# Designing a minibinder for a pyridoxamine 5'-phosphate oxidase domain protein

The target is a bacterial pyridoxamine 5'-phosphate oxidase N-terminal domain-containing protein.

Target sequence: MGILTDDMKRVIAEQKIGYVATVCADGTPNLSPKATMLVLDDDHIMFADIRSPNTAENLACMPVLEMNFIDLFSRKGYRFKGTAQYAAQGTPAYGNLLPHFEPWGELCSTFRGIITVAVERALPVTSPAYDRGATEEGLRPEWQAYYLGLAETSGHSQR

Starting binder sequence: GARYEKDVNEKLRLIIEPLDNGFFQATVIDRKTGEIKLETKIAIDPKKSLEENLKRAVKLMNQFMKIFGLIPKDAEDIKLSQFKVRN

Modelled complex:
């Protein structure tokens, strides 16, 4: 039994975008969204390096990170702390990992490398509404309607 | 601090050594050529003992070696007790 629960894996897969925090050489934070998230197994998450020079540079120096995934409609998610390892394009390790990314198709030709995260801590991030008895069943449709309403009133509707 | 070494097999050596910045340097090298096959830093938890921190580092490196295809997925995990210590 690993650290990633079924709900954690579901959230990672459904949200597609995770936010990755790394540490710069000067000790300040770097935060970057990544879209090629996948779960390798119960303890490991992977994502591709496409155009992430700051993330890649930071991890080469200090291979620690935290990743955040939020389900926008249920208002819950998870944050994952871990140790990263970089497999550069053209190495045997990269070749072993690349097949996992076949669903991304031709986007794979843009990969500079693959980052594997050994997850060491997983914590929930939830709306305070859950403390007062809210349920996912109640929150999801409300927030879906809210975001659909925003899209209807966005800059596209004001052309 | 002390340097911890284990010959993983006839081809590879794992080295774990504390850095002055609160991390271990963990490196897997080819024993014949010295080529670095895998390298990372592992944060040291100051609230835990050196032994606890080293066990965590060894666990992580067993996993990474397998994931990177450096050792078979079904290889027996190496244990901290098998490491040689160099001062």
């Amino acid at each position: 039994m690993g650290i990633l629960t079924d709900d954690m894996k579901r959230v990672i897969a459904e949200q597609k975008i995770g936010y990755v925090a790394t540490v710069c050489a000067d000790g300040t934070p770097n935060l970057s969204p990544k879209a090629t998230m996948l779960v390798l197994d119960d303890d490991h998450i992977m994502f591709a390096d496409i155009r992430s020079p700051n993330t890649a540079e930071n991890l080469a120096c200090m291979p620690v990170l935290e990743m955040n995934f939020i389900d926008l409609f249920s208002r819950k998610g998870y944050r994952f702390k871990g140790t990263a390892q970089y497999a550069a394009q053209g190495t045997p390790a990269y070749g072993n990992l690349l097949p996992h990314f076949e669903p991304w198709g031709e986007l794979c030709s843009t990969f500079r490398g693959i980052i594997t995260v050994a997850v060491e801590r997983a914590l929930p991030v939830t709306s305070p509404a859950y403390d007062r008895g809210a349920t996912e069943e109640g929150l999801r449709p409300e927030w879906q309607a809210y975001y659909l309403g925003l899209a209807e009133t966005s800059g596209h509707s004001q052309r | 601090g002390a340097r911890y070494e284990k010959d993983v097999n006839e081809k590879l050596r794992l080295i774990i050594e504390p850095l002055d910045n609160g991390f271990f340097q963990a490196t897997v090298i080819d024993r014949k050529t010295g080529e670095i096959k895998l390298e990372t830093k592992i944060a040291i938890d100051p609230k835990k003992s050196l032994e606890e921190n080293l066990k965590r580092a060894v666990k992580l490196m067993n996993q990474f070696m397998k994931i990177f295809g450096l050792i078979p997925k079904d290889a027996e995990d190496i244990k901290l007790s098998q490491f040689k210590v160099r001062n």

All structures and binding effects here are computed estimates, which only experiments could confirm.

## The binder's helix and the loop after it

Does F to Y at binder position 64 raise affinity, lower it or leave it alone? F64 sits in the helix, and its partners are unknown because the starting design cannot be placed reliably on the target. Predicted affinity falls. Tyrosine adds a hydroxyl to the ring, but the placement stays uncertain, so no contact explains the loss.

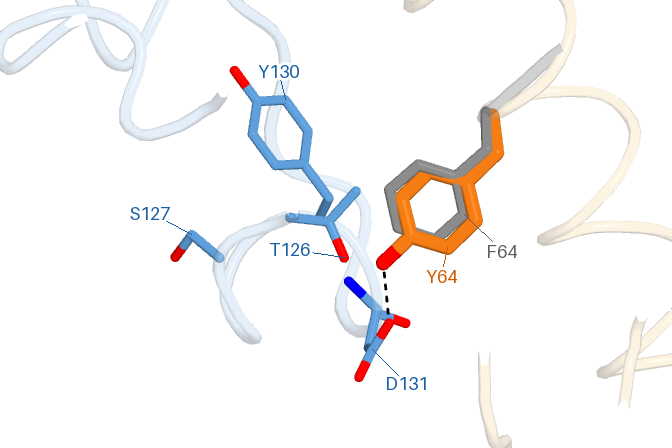
F to Y at position 64, with the old binder laid onto the new pose: the old side chain is gray, the new one orange, and target T126, S127, Y130 and D131 blue. These views use one predicted model apiece and draw its polar contacts as dashes; only those that persist from model to model count as bonds in the text.

If we swap in F to R at position 68, another helix site with no known partners, does the binder hold on any differently? Yes, its predicted hold weakens. An aromatic ring has given way to a positive charge, and there is still no dependable pose to interpret.

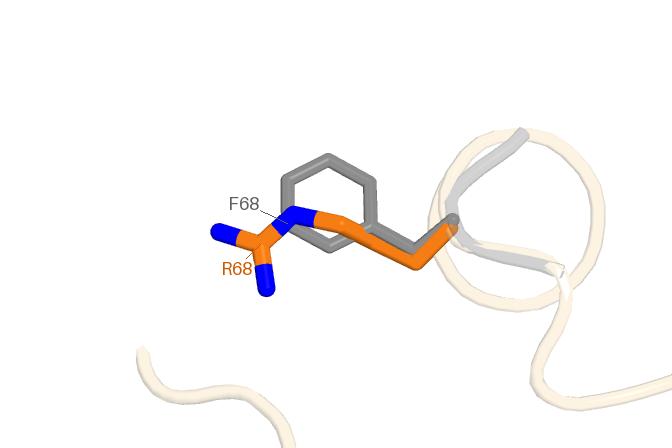
F to R at position 68, with the old binder laid onto the new pose and no target residue near enough to draw.

Does the binder do better with R to L at position 56, earlier in the helix, where the arginine's contacts are also unknown? No, it is predicted to bind worse. Losing the charge may matter, but with the docking unresolved that is only a guess.

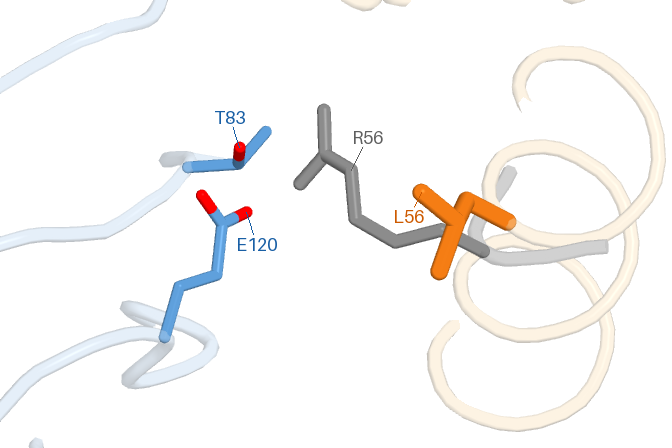
R to L at position 56, beside target T83 and E120.

How does binding shift, if at all, with F to L at position 64, which trades the unplaced ring for a smaller, branched side chain? The prediction shifts downward, again without a trustworthy pose. Both tyrosine and leucine fall short here, hinting at a preference for phenylalanine.

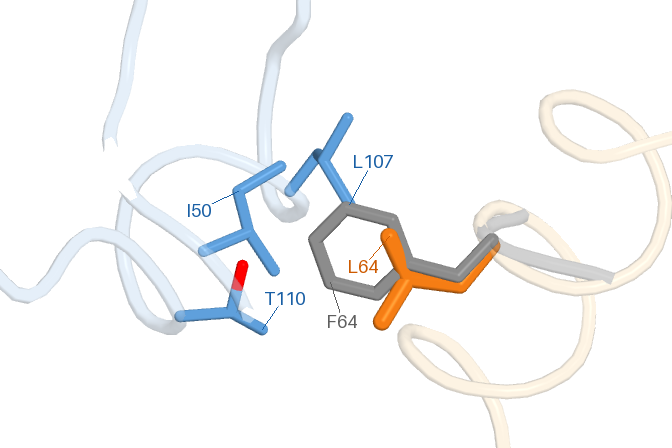
F to L at position 64, with the old binder laid onto the new pose, near target I50, L107 and T110.

How would you classify P to S at position 72, which replaces a rigid loop residue with no established contacts: helpful, harmful or neutral? It is neutral for predicted affinity. The serine finds no lasting partner on the target, and the starting sequence remains the best design so far.

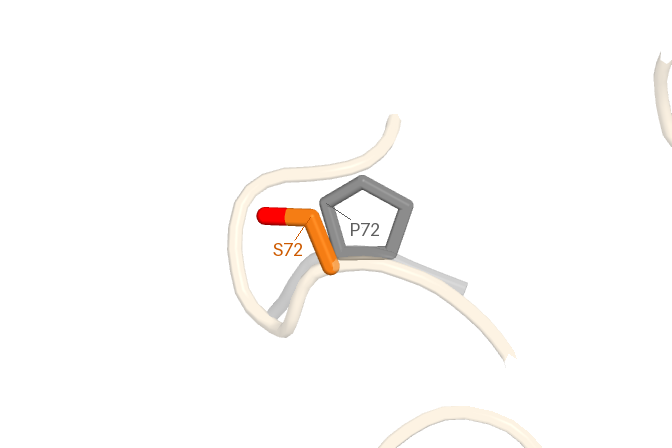
P to S at position 72, with no target residue close enough to show.

If we make two helix replacements together, R to K at position 56 and Q to N at position 63, does the hold change? Neither old residue has contacts that can be trusted. The binder is predicted to hold on better, and both replacements are carried forward.

There is now a pose to read: binder K56 forms a salt bridge with target E120, and binder N63 rests against target H44. Lysine keeps the positive charge that leucine removed, which plausibly suits the acidic partner, while asparagine offers a shorter amide. Since they arrive together, neither can take the credit alone.

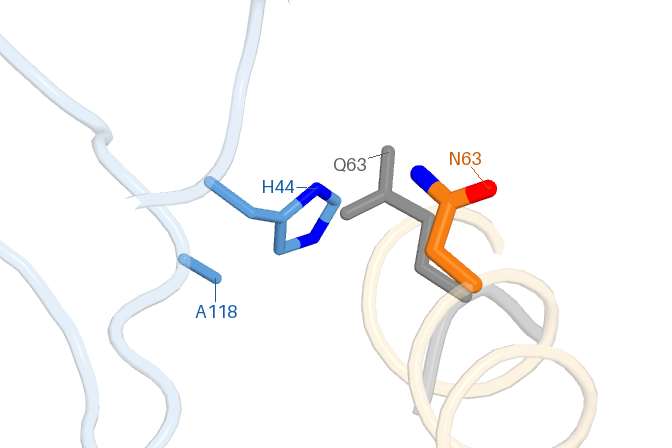
Q to N at position 63, with target H44 and A118.

## On and around the target's strands

Does the binder bind better with L to I at position 60, a helix site where leucine only grazes target T83, A118 and E120? Yes, predicted binding improves, making this the best design so far. I60 settles against target A118 and E120. Isoleucine is the same size as leucine but branches nearer the backbone, which probably puts its bulk where the small alanine leaves room.

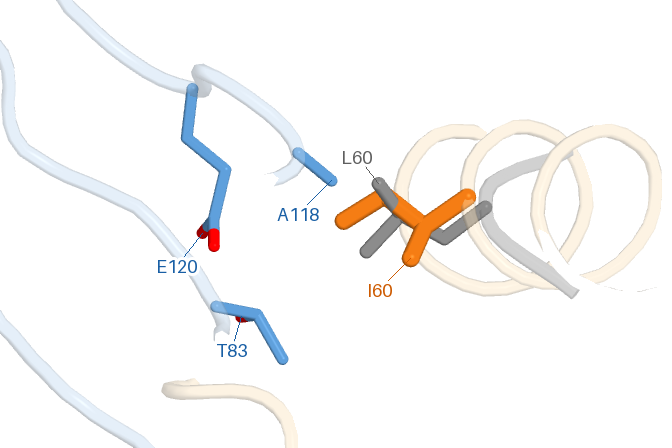
L to I at position 60, facing target T83, A118 and E120.

Can you tell how binding shifts with K to L at position 37, V to I at position 58 and N to R at position 87, all at once? The old residues lie in a strand, the helix and the terminal loop respectively, and none keeps in touch with the target. Computed binding shifts upward, and all three are kept. The new residues make no consistent target contact either, so the interface does not explain the gain or single out one replacement.

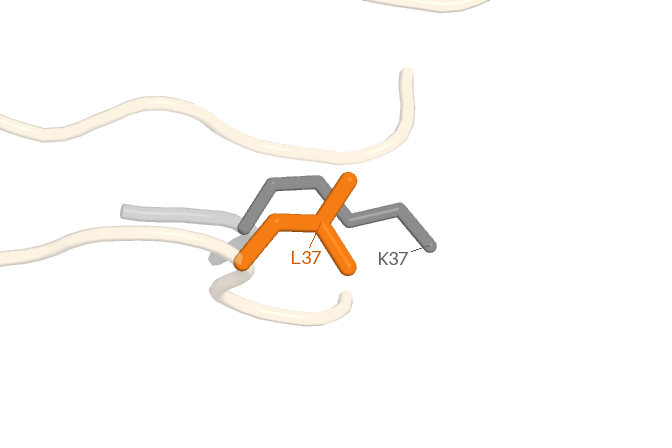
K to L at position 37, with no target residue within drawing range.

Is I to L at position 60 affinity-enhancing, affinity-reducing or neutral in this updated binder, where isoleucine lies against target A118 and E120? It sharply reduces predicted affinity, so I60 stays. Leucine again merely brushes target T83, A118 and E120, and binder T40 loses its packing against target T83. The shape at position 60 seems to affect how the binder's nearby strand is seated too.

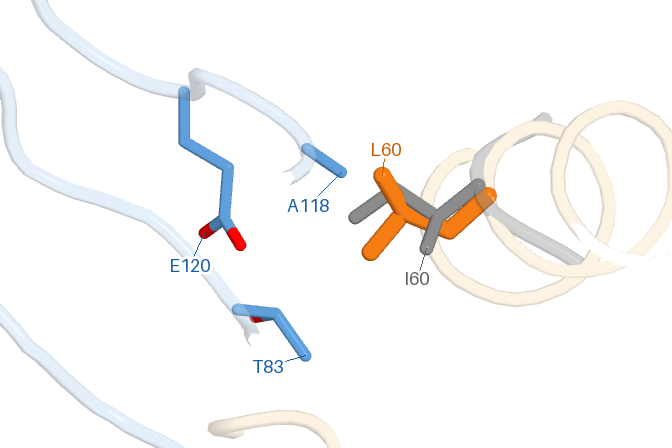
I to L at position 60, among target T83, A118 and E120.

## The helix's far end and its surroundings

If we swap in F to K at position 68, where the ring now lies against target Q85, Y86, A87 and A93, does the binder hold on differently? Yes, the predicted hold is far weaker, and the replacement is dropped. The binder no longer has a reliable placement. A likely reason is the cost of burying a charge where a nonpolar ring sat, which agrees with the earlier result for arginine.

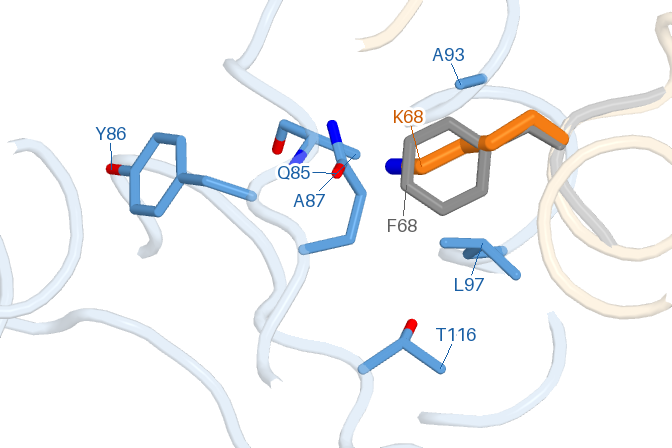
F to K at position 68, with the variant laid onto the earlier design's pose, beside target Q85, Y86, A87, A93, L97 and T116.

Does the binder bind better with F to H at position 68, which offers those same four target residues a smaller, more polar ring? No, the prediction is about the same, and the best design so far is unchanged. H68 retains packing with target Q85, A87 and A93, though not Y86. Histidine is flat and usually uncharged, so it can probably do much of phenylalanine's job.

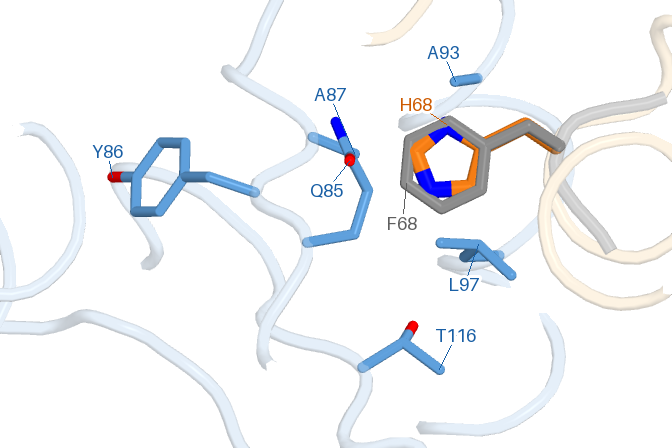
F to H at position 68, with target Q85, Y86, A87, A93, L97 and T116.

Which way, if either, does binding move with I to V at position 67, where the helix presses on target L40, H44 and T116? It moves downward in the prediction, so I67 is retained. Valine, one carbon smaller, still meets target L40 and H44 but misses T116. Next door, binder F68 trades its contact with target Y86 for one with L97. Isoleucine's extra reach appears useful for filling this patch.

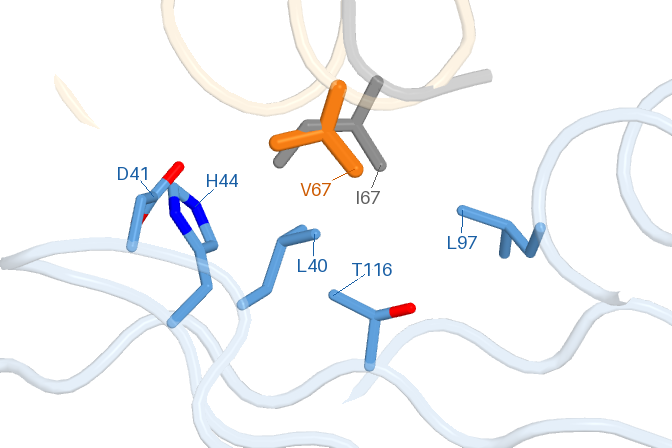
I to V at position 67, near target L40, D41, H44, L97 and T116.

How would you categorise E to Q at position 39 combined with F to Y at position 64? On a binder strand, E39 only skims target Q85, while on the helix F64 lies across target T83, Q85, T116 and A118. The pair greatly lowers predicted affinity and is discarded.

Q39 still just skims target Q85. Y64 keeps the packing with target Q85, T116 and A118 and makes hydrogen bonds to the backbone of T83, Q85 and T116. Such bonds may not repay the cost of taking a hydroxyl out of water and fitting it into a tight space. Tyrosine's earlier loss makes it the likelier cause, but this design cannot separate it from the removal of the charge at position 39.

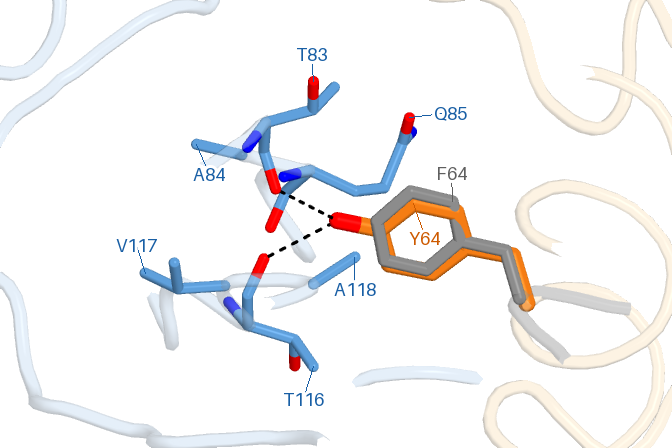
F to Y at position 64, over target T83, A84, Q85, T116, V117 and A118.

With F to L at position 68, removing the ring that touches target Q85, Y86, A87 and A93, does the binder hold on any differently? Yes, it is predicted to hold on better, and the replacement is kept. L68 nestles against target Q85, A93 and L97, and a backbone hydrogen bond links it to target N96. Taken with arginine, lysine and histidine, this suggests that the site wants an uncharged side chain that fits, with no need for a ring. Leucine may let the binder sit more snugly against the target's helix.

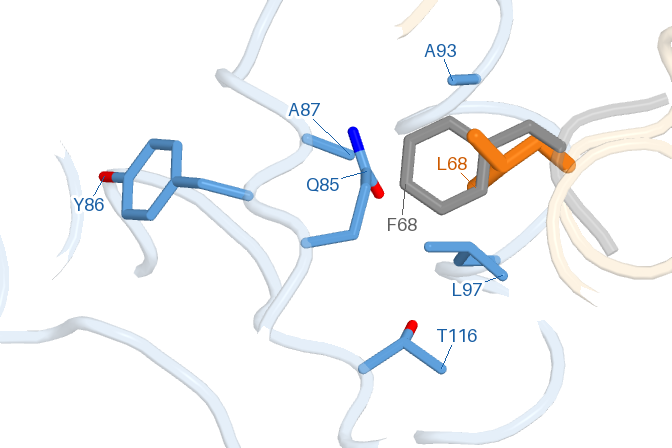
F to L at position 68, alongside target Q85, Y86, A87, A93, L97 and T116.

Is binding better with E to P at position 76, a loop site with no persistent target contact? No, it is predicted to be about the same. Proline removes a charge and restricts the backbone, but it does not engage the target either, and E76 stays.

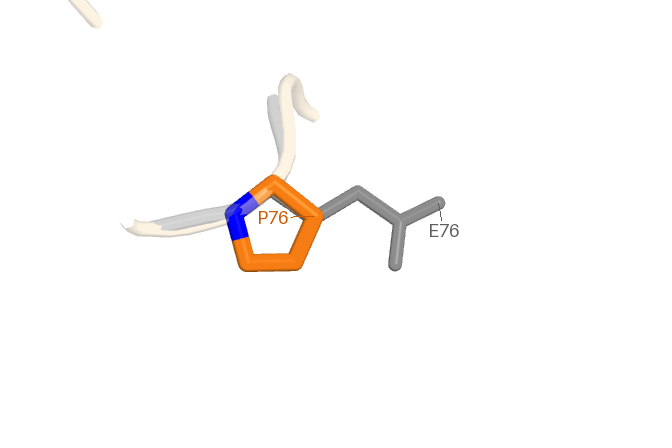
E to P at position 76, with no target residue near enough to appear.

## The whole interface

The best design overall is the one that introduces L68, and it also carries L37, K56, I58, I60, N63 and R87. It is predicted to bind far better than the start, with a confidently modelled interface.

Final binder sequence: GARYEKDVNEKLRLIIEPLDNGFFQATVIDRKTGEILLETKIAIDPKKSLEENLKKAIKIMNNFMKILGLIPKDAEDIKLSQFKVRR

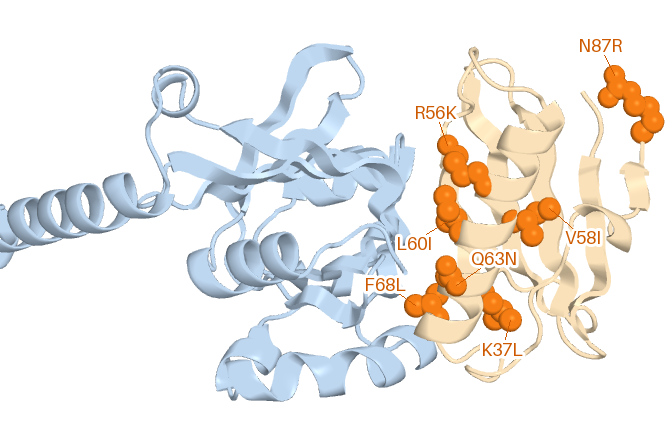
The final complex, with the target pale blue, the binder pale orange and side chains that differ from the start as orange spheres.

What does this target want from a binder? The predictions favor a helix that lays closely fitting nonpolar side chains across the target's strands and up to its helix. That means isoleucine at 60 against target A118 and E120, phenylalanine at 64 over T83, Q85, T116 and A118, isoleucine at 67 against L40, H44 and T116, and leucine at 68 against Q85, A93 and L97. Beside these, they favor lysine at 56 for target E120 and asparagine at 63 for target H44, supported only as a pair.

The binder's strands add contacts whose alternatives are untested. Binder F23 meets target M62 and V64, and binder L38 meets target Q85. Binder T40 and K41 lean on target T83 and P63 and hydrogen-bond to the backbone of target A84 and C61, respectively.

The predictions disfavor a positive charge at binder position 68, leucine at 56, 60 or 64, the shorter valine at 67, and probably an added hydroxyl at 64. Above all they favor exact side-chain shape, since moving one branch or removing one carbon is enough to weaken computed binding.